The target is a tautomerase enzyme from Pseudoteredinibacter isoporae.

Target sequence: MNKYRVIASVHEGGVWEQRFKALEQAIKNAYGIVDPNASVSVVWQRIPAGQAYLAGEPSTTSTVVPPVPVDIKQEIREQFMHAVCQEWMEITGCSVNEIIVNAMNEDMVAKYMQISQGRLSKSKAKSRFALMFITALLKKWLRGYTSFNINLKS

Starting binder sequence: GKEEITSPAVPGLNDLYYPSLDKFIQVYIDENLEVVEVKVDGEEREIVEVKELPNGFKYDIVVE

This is the structural model for those sequences.
Amino acid sequence: MNKYRVIASVHEGGVWEQRFKALEQAIKNAYGIVDPNASVSVVWQRIPAGQAYLAGEPSTTSTVVPPVPVDIKQEIREQFMHAVCQEWMEITGCSVNEIIVNAMNEDMVAKYMQISQGRLSKSKAKSRFALMFITALLKKWLRGYTSFNINLKS
Amino acid sequence: GKEEITSPAVPGLNDLYYPSLDKFIQVYIDENLEVVEVKVDGEEREIVEVKELPNGFKYDIVVE
Repeated sequence: MNKYRVIASVHEGGVWEQRFKALEQAIKNAYGIVDPNASVSVVWQRIPAGQAYLAGEPSTTSTVVPPVPVDIKQEIREQFMHAVCQEWMEITGCSVNEIIVNAMNEDMVAKYMQISQGRLSKSKAKSRFALMFITALLKKWLRGYTSFNINLKS
Repeated sequence: GKEEITSPAVPGLNDLYYPSLDKFIQVYIDENLEVVEVKVDGEEREIVEVKELPNGFKYDIVVE
């Protein structure tokens, strides 16, 4: 029996608070597309107002991260992501602008949780953000267009 | 032209579905947390800009 821990990043006070049992069941049912023997649990990661983004703008977008087997075929991964997204929108009533699904390879889930928790607990997040912003402006000045990688070191 | 996407800032393949765009997007991030490849509906795009969003959980990526 394979175990999957789904991370659902959602806004505090959103509709999910009244619908989470239905959302968890819908995600569990969708896993039949990926692994009919899946054992699924959902971890709800609450986002305070103003701390989620879509396309560079503040947003109420939820991000659902259901891990999948590493070697899954792309067609099956896409069917699964579609199914999760459709059920989420139906249950919450949210629009297409309020949901993203990320089918992360299952071997990366622990690293995702470690990185995410480190970012929440550290006061240095503000200074790293300022430094990255300054660096991006300098690169744009030098090159006439912006292309950079954000390198997050602890 | 250009498309602006949001991806978790996690090493490995981030395989994303954006219903707002109706697109499947693959973002590969290396172990140094650098975005090295973006595909939109299976087609590789040039990475124009990568910006860490304020809470550090996500990147905002512009491709063309």

All structures here come from modelling, and every effect on binding is predicted from those models rather than measured.

## Variant 1: F24P

With F24P, the design is expected to be a weaker binder than the parent sequence. The binder's Phe24 sits in strand 3 and rests against Glu78 and Met81 on a target helix. With proline there, the complex cannot be modelled reliably, so the new contacts are unknown. Proline has less reach and no backbone NH, which could cost both helix contact and strand stability.

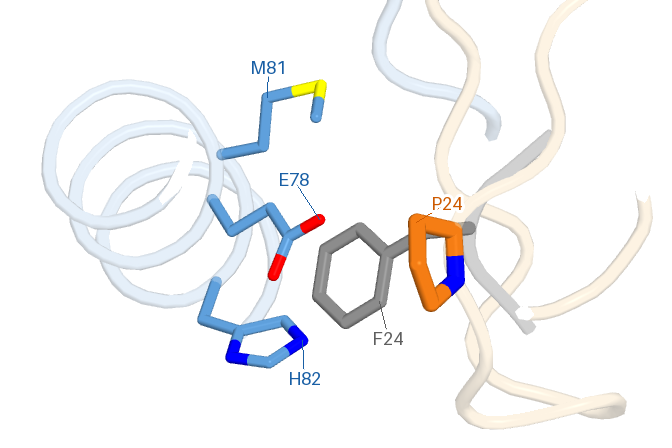
F24P beside target Glu78, Met81 and His82, with the old side chain in gray, the new one in orange and target residues in blue. Each close-up shows one of several predicted models, with close polar atoms joined by dashes; a bond that most other predictions lack is treated as absent in the text.

## Variant 2: D15N

D15N ranks better than the parent sequence. In binder strand 2, Asp15 hydrogen-bonds to target Gln74, lies against Arg77 in a salt bridge, and pairs its backbone with that of Ala103. Asn15 gives up the salt bridge but keeps the rest, and its backbone gains a hydrogen bond to target Asn102 as the binder settles into a different position. A neutral amide may be cheaper to shield from water than a carboxylate, although the repositioning could also contribute. D15N is carried forward.

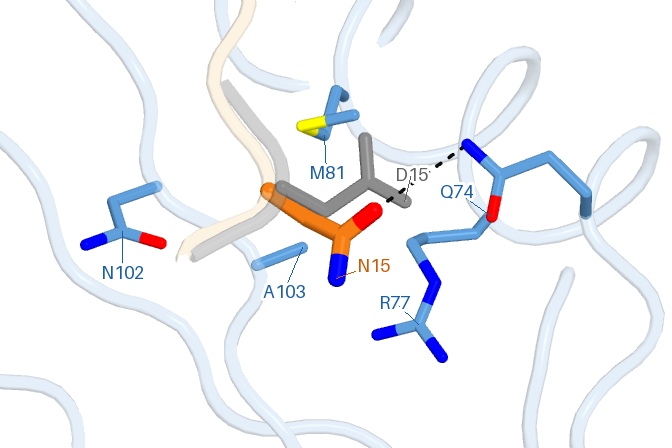
D15N with target Gln74, Arg77, Met81, Asn102 and Ala103.

## Variant 3: F24R

Substituting F24R makes the design rank far worse. The binder's phenyl ring covers target Glu78 and Met81, whereas the arginine variant yields no trustworthy placement. Arginine could in principle pair with Glu78, but this result and the proline one suggest that the site needs a broad nonpolar face. Phe24 stays.

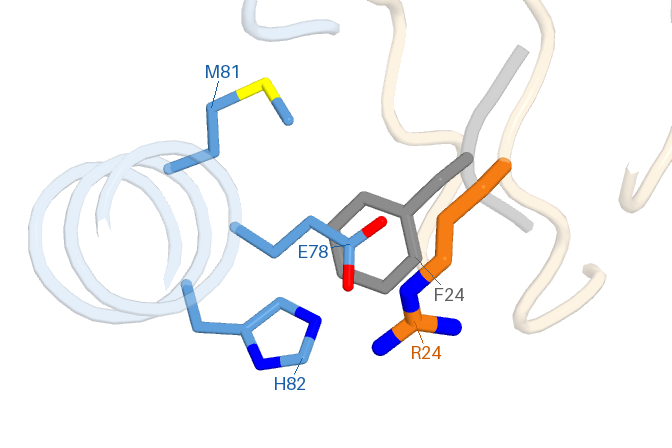
F24R with target Glu78, Met81 and His82.

## Variant 4: Y17W

The Y17W variant is expected to be a much weaker binder. Tyr17, in binder strand 2, fits its ring against target Met81, His82 and Cys85 while its backbone pairs with Val101. How the tryptophan variant docks remains uncertain. The larger indole may crowd the helix and disturb the strand pairing beside it, so the parent keeps tyrosine.

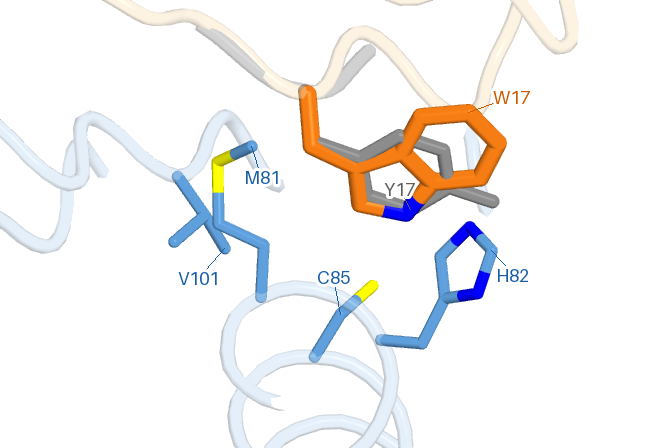
Y17W with target Met81, His82, Cys85 and Val101.

## Variant 5: F24P

F24P, now made in the parent carrying Asn15, ranks worse. This time the model shows Pro24 touching target Glu78 but missing Met81, which Phe24 reaches. The binder moves, bringing its Val10 against target Met108 and its Pro19 against Met89. These additions apparently do not make up for the lost ring, and the substitution is dropped.

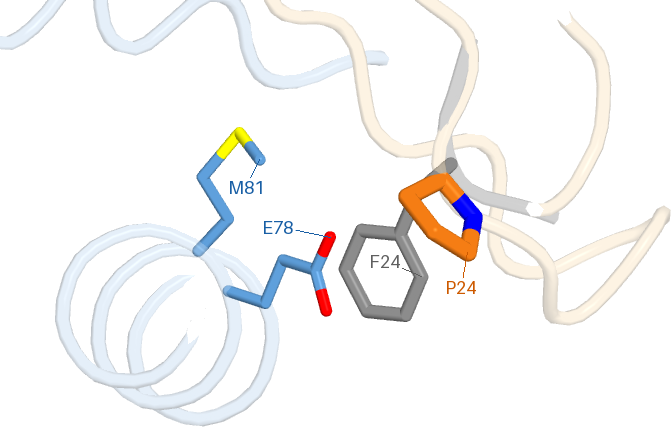
F24P with target Glu78 and Met81.

## Variant 6: P19Y

For P19Y, the expectation is a much weaker binder. The binder's Pro19 occupies the loop just after strand 2 and nestles among target Cys85, Val96 and Ile99. Tyrosine leaves the complex without a dependable model. It may be too large for this nonpolar niche, and it removes the backbone restraint that proline gives the loop. Pro19 is retained.

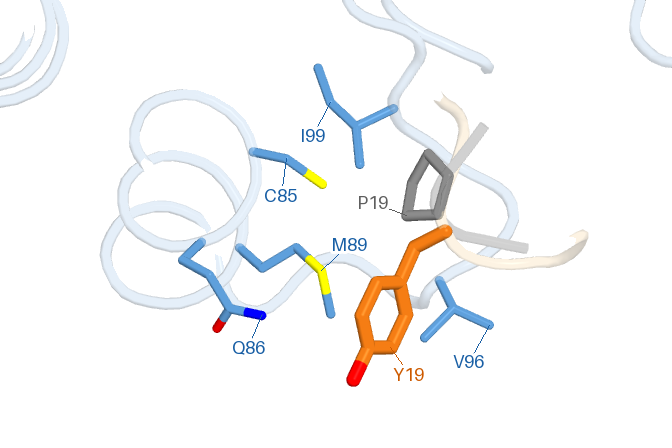
P19Y with target Cys85, Gln86, Met89, Val96 and Ile99.

## Variant 7: Y59L

Y59L ranks about level with the parent sequence. Neither tyrosine nor leucine at this position in binder strand 6 keeps a consistent contact with the target, which fits the lack of effect. The parent is unchanged.

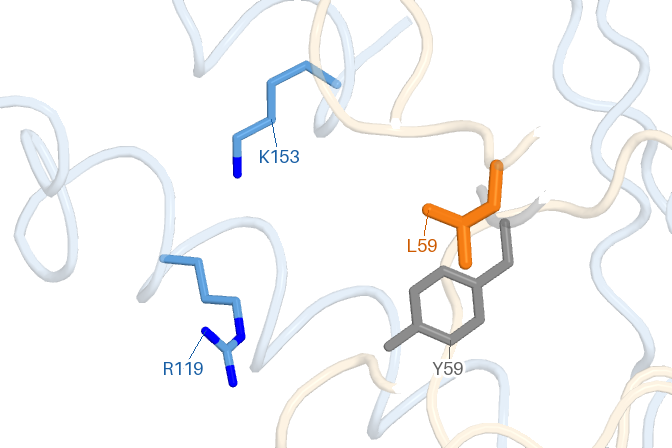
Y59L with target Arg119 and Lys153.

## Variant 8: N15S

With N15S, the design ranks far worse. The binder's Asn15 hydrogen-bonds to target Gln74, leans on Arg77 and makes backbone bonds to Asn102 and Ala103, but the serine variant has no reliable docked arrangement. Aspartate and asparagine both reach Gln74 and Arg77, so serine may simply be too short. Asn15 remains.

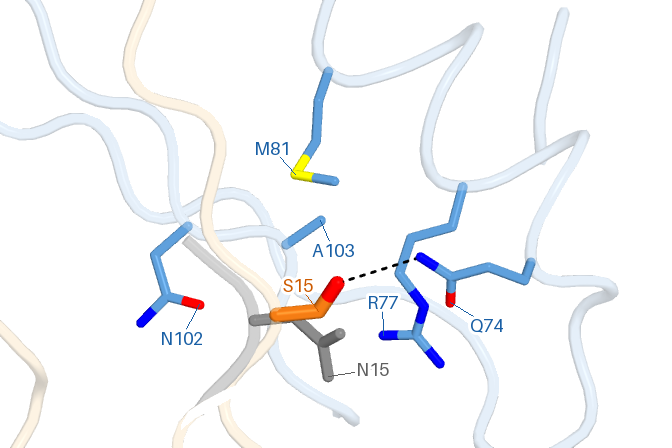
N15S with target Gln74, Arg77, Met81, Asn102 and Ala103.

## Variant 9: Y18I

Y18I is expected to give a stronger binder. In the parent, Tyr18 of binder strand 2 lies against target Leu54 and Ile100. Ile18 only grazes Ile100, while elsewhere the binder's Leu53 picks up target Gly56. Less contact at the substituted site does not explain the gain. Possibly the beta-branched isoleucine steadies the strand, or its smaller size lets neighbouring parts sit closer. Y18I joins the parent sequence.

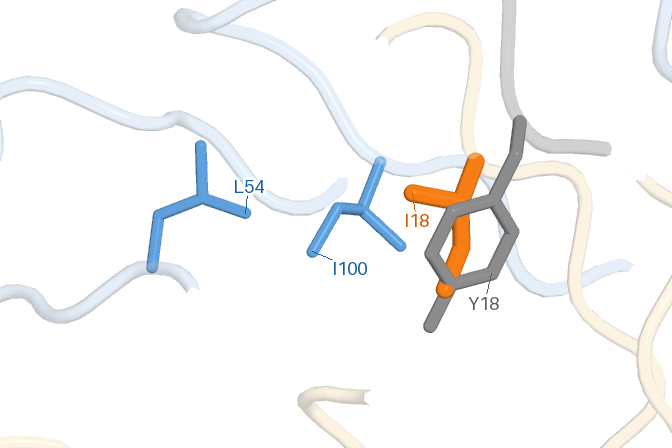
Y18I with target Leu54 and Ile100.

## Variant 10: F24P

In the parent carrying Asn15 and Ile18, F24P ranks worse. Pro24 again keeps target Glu78 and loses Met81. The binder's Pro19 gains target Met89, while its Ser20 loses touch with Asn97. A penalty that recurs across backgrounds supports a real role for the phenyl ring, though proline's effect on the strand cannot be separated from it. Phe24 is kept.

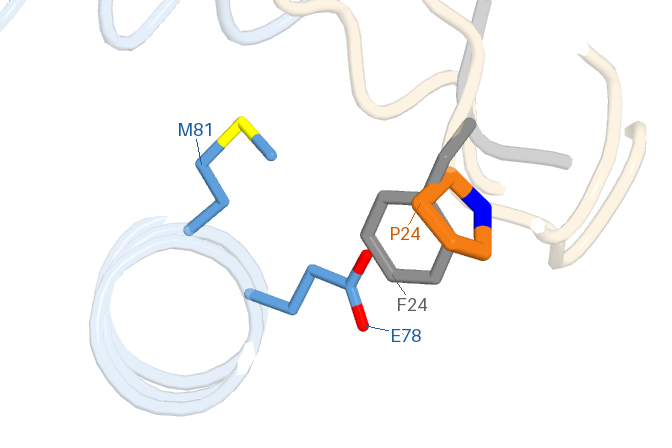
F24P with target Glu78 and Met81.

## Variant 11: E52Q

The E52Q variant is expected to bind about as well as the parent sequence. Position 52, in binder strand 5, has no persistent target partner as either glutamate or glutamine, so its charge seems to matter little. The binder shifts and its Leu53 leaves target Gly56 with no evident cost. The substitution is not adopted.

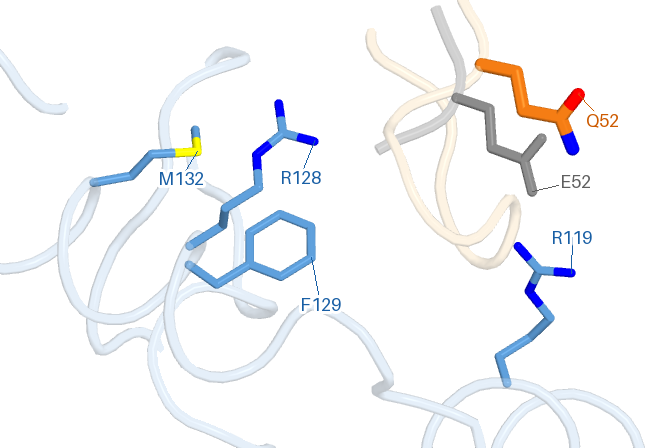
E52Q with target Arg119, Arg128, Phe129 and Met132.

## Variant 12: V35R

V35R leaves the ranking essentially unchanged. Neither Val35 nor Arg35, in binder strand 4, engages the target consistently. The hydrogen bond from binder Asn15 to target Gln74 disappears, which suggests that this bond alone is not what makes position 15 sensitive. The parent keeps Val35.

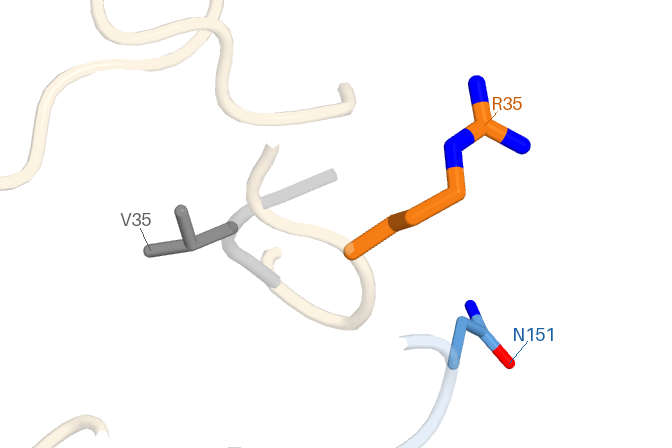
V35R near target Asn151, with the old binder laid onto the new pose.

## Variant 13: K58Q

K58Q ranks better than the parent sequence. In binder strand 6, Lys58 hydrogen-bonds to target Thr63, whereas Gln58 bonds to the backbone of Tyr53. Elsewhere, the binder's Ser20 no longer nestles against target Val96. The neutral amide may be the better partner here because it fastens onto a target loop that binder Leu53 and Pro54 already touch. K58Q is carried forward.

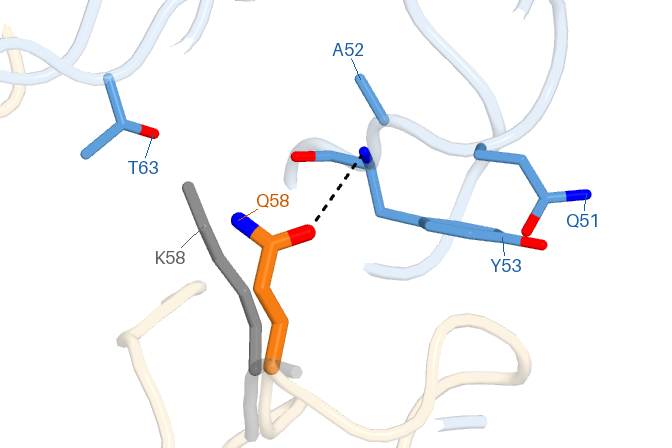
K58Q with target Gln51, Ala52, Tyr53 and Thr63.

## Variant 14: V10F

A weaker binder is expected from V10F. Val10, in the binder's first loop, sits against target Met108, Tyr112 and Ile115. Phe10 keeps Met108 and Tyr112 and reaches Val65 and Met104, but loses Ile115. Binder Pro8 also comes away from target Tyr112, and binder Phe57 from Ser116. The ring appears to gain its own contacts at the expense of the wider fit along this helix, and valine stays.

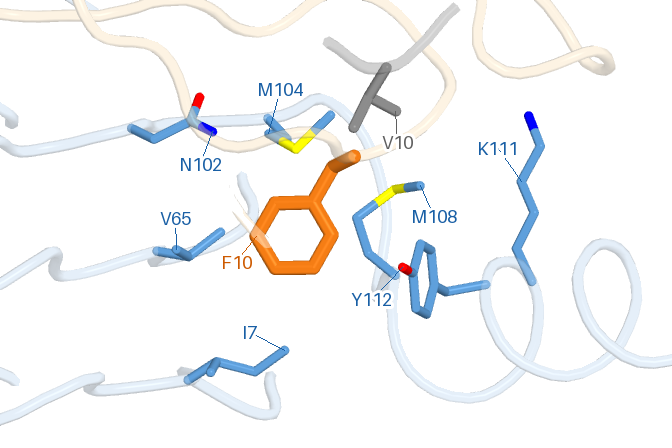
V10F with target Ile7, Val65, Asn102, Met104, Met108, Lys111 and Tyr112.

## Variant 15: P19D

The design ranks far worse with P19D. Binder Pro19 meets target Cys85, Val96 and Ile99, while Asp19 keeps Cys85, touches Met89 and loses Val96 and Ile99. A carboxylate is a poor match for these nonpolar neighbours. Taken with the tyrosine result, this suggests a site suited to a compact, rigid, nonpolar residue. The parent retains proline.

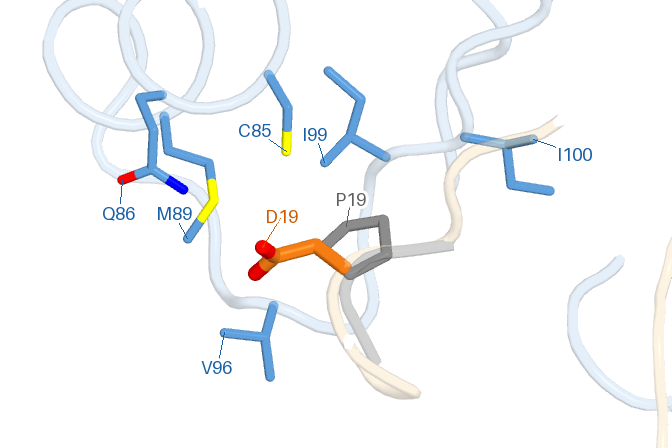
P19D with target Cys85, Gln86, Met89, Val96, Ile99 and Ile100.

## Variant 16: A9R

With A9R, the design is expected to be a stronger binder. Both Ala9 and Arg9, in the binder's first loop, only brush target Ile115, and nearby binder Pro11 loses its contact with that residue. The contacts do not account for the improvement. A9R is kept.

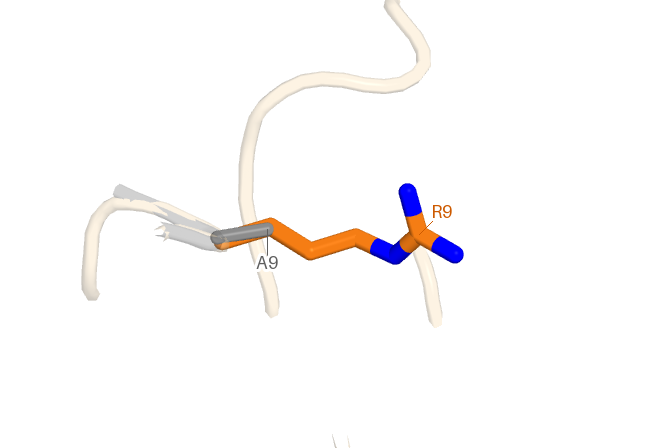
A9R, with no target residue close enough to be drawn.

## The resulting design

The best design combines A9R, D15N, Y18I and K58Q. It ranks far better than the starting sequence, and its interface is predicted with confidence.

Final binder sequence: GKEEITSPRVPGLNNLYIPSLDKFIQVYIDENLEVVEVKVDGEEREIVEVKELPNGFQYDIVVE

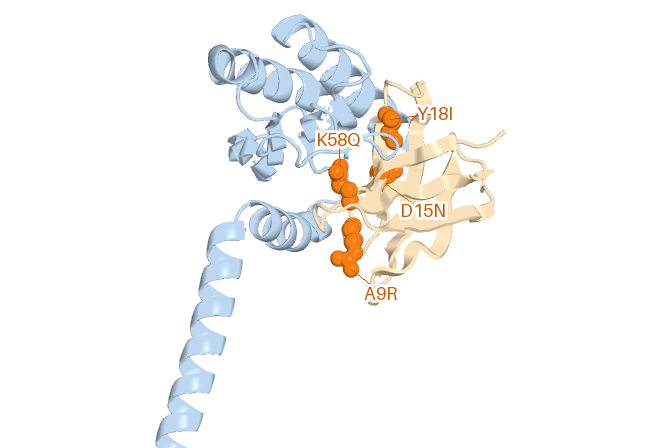
The whole final complex, with the target in pale blue, the binder in pale orange and side chains that differ from the start as orange spheres.

## What the predictions favor

The modelled interface centres on binder strand 2 and the loop after it, where residues 15, 17 and 20 pair backbone to backbone with target Ala103, Val101 and Val96. Along this stretch, the predictions favor asparagine at 15 beside target Gln74 and Arg77, tyrosine at 17 against Met81, His82 and Cys85, isoleucine at 18 near Ile100, and proline at 19 among Cys85, Val96 and Ile99. Binder Phe24 adds a nonpolar face over target Glu78 and Met81.

On the flanks, they favor a compact valine at binder position 10 against target Met108, Tyr112 and Ile115, and glutamine at 58 bonding to the backbone of target Tyr53. Arginine at 9 is preferred to alanine for no visible reason, while positions 35, 52 and 59 tolerate the substitutions tried.

The predictions argue against larger aromatics at binder positions 10, 17 and 19, a short serine at 15, a negative charge at 19, and proline or arginine at 24. Overall, this target appears to reward side chains that fit closely around the paired strand more than added bulk.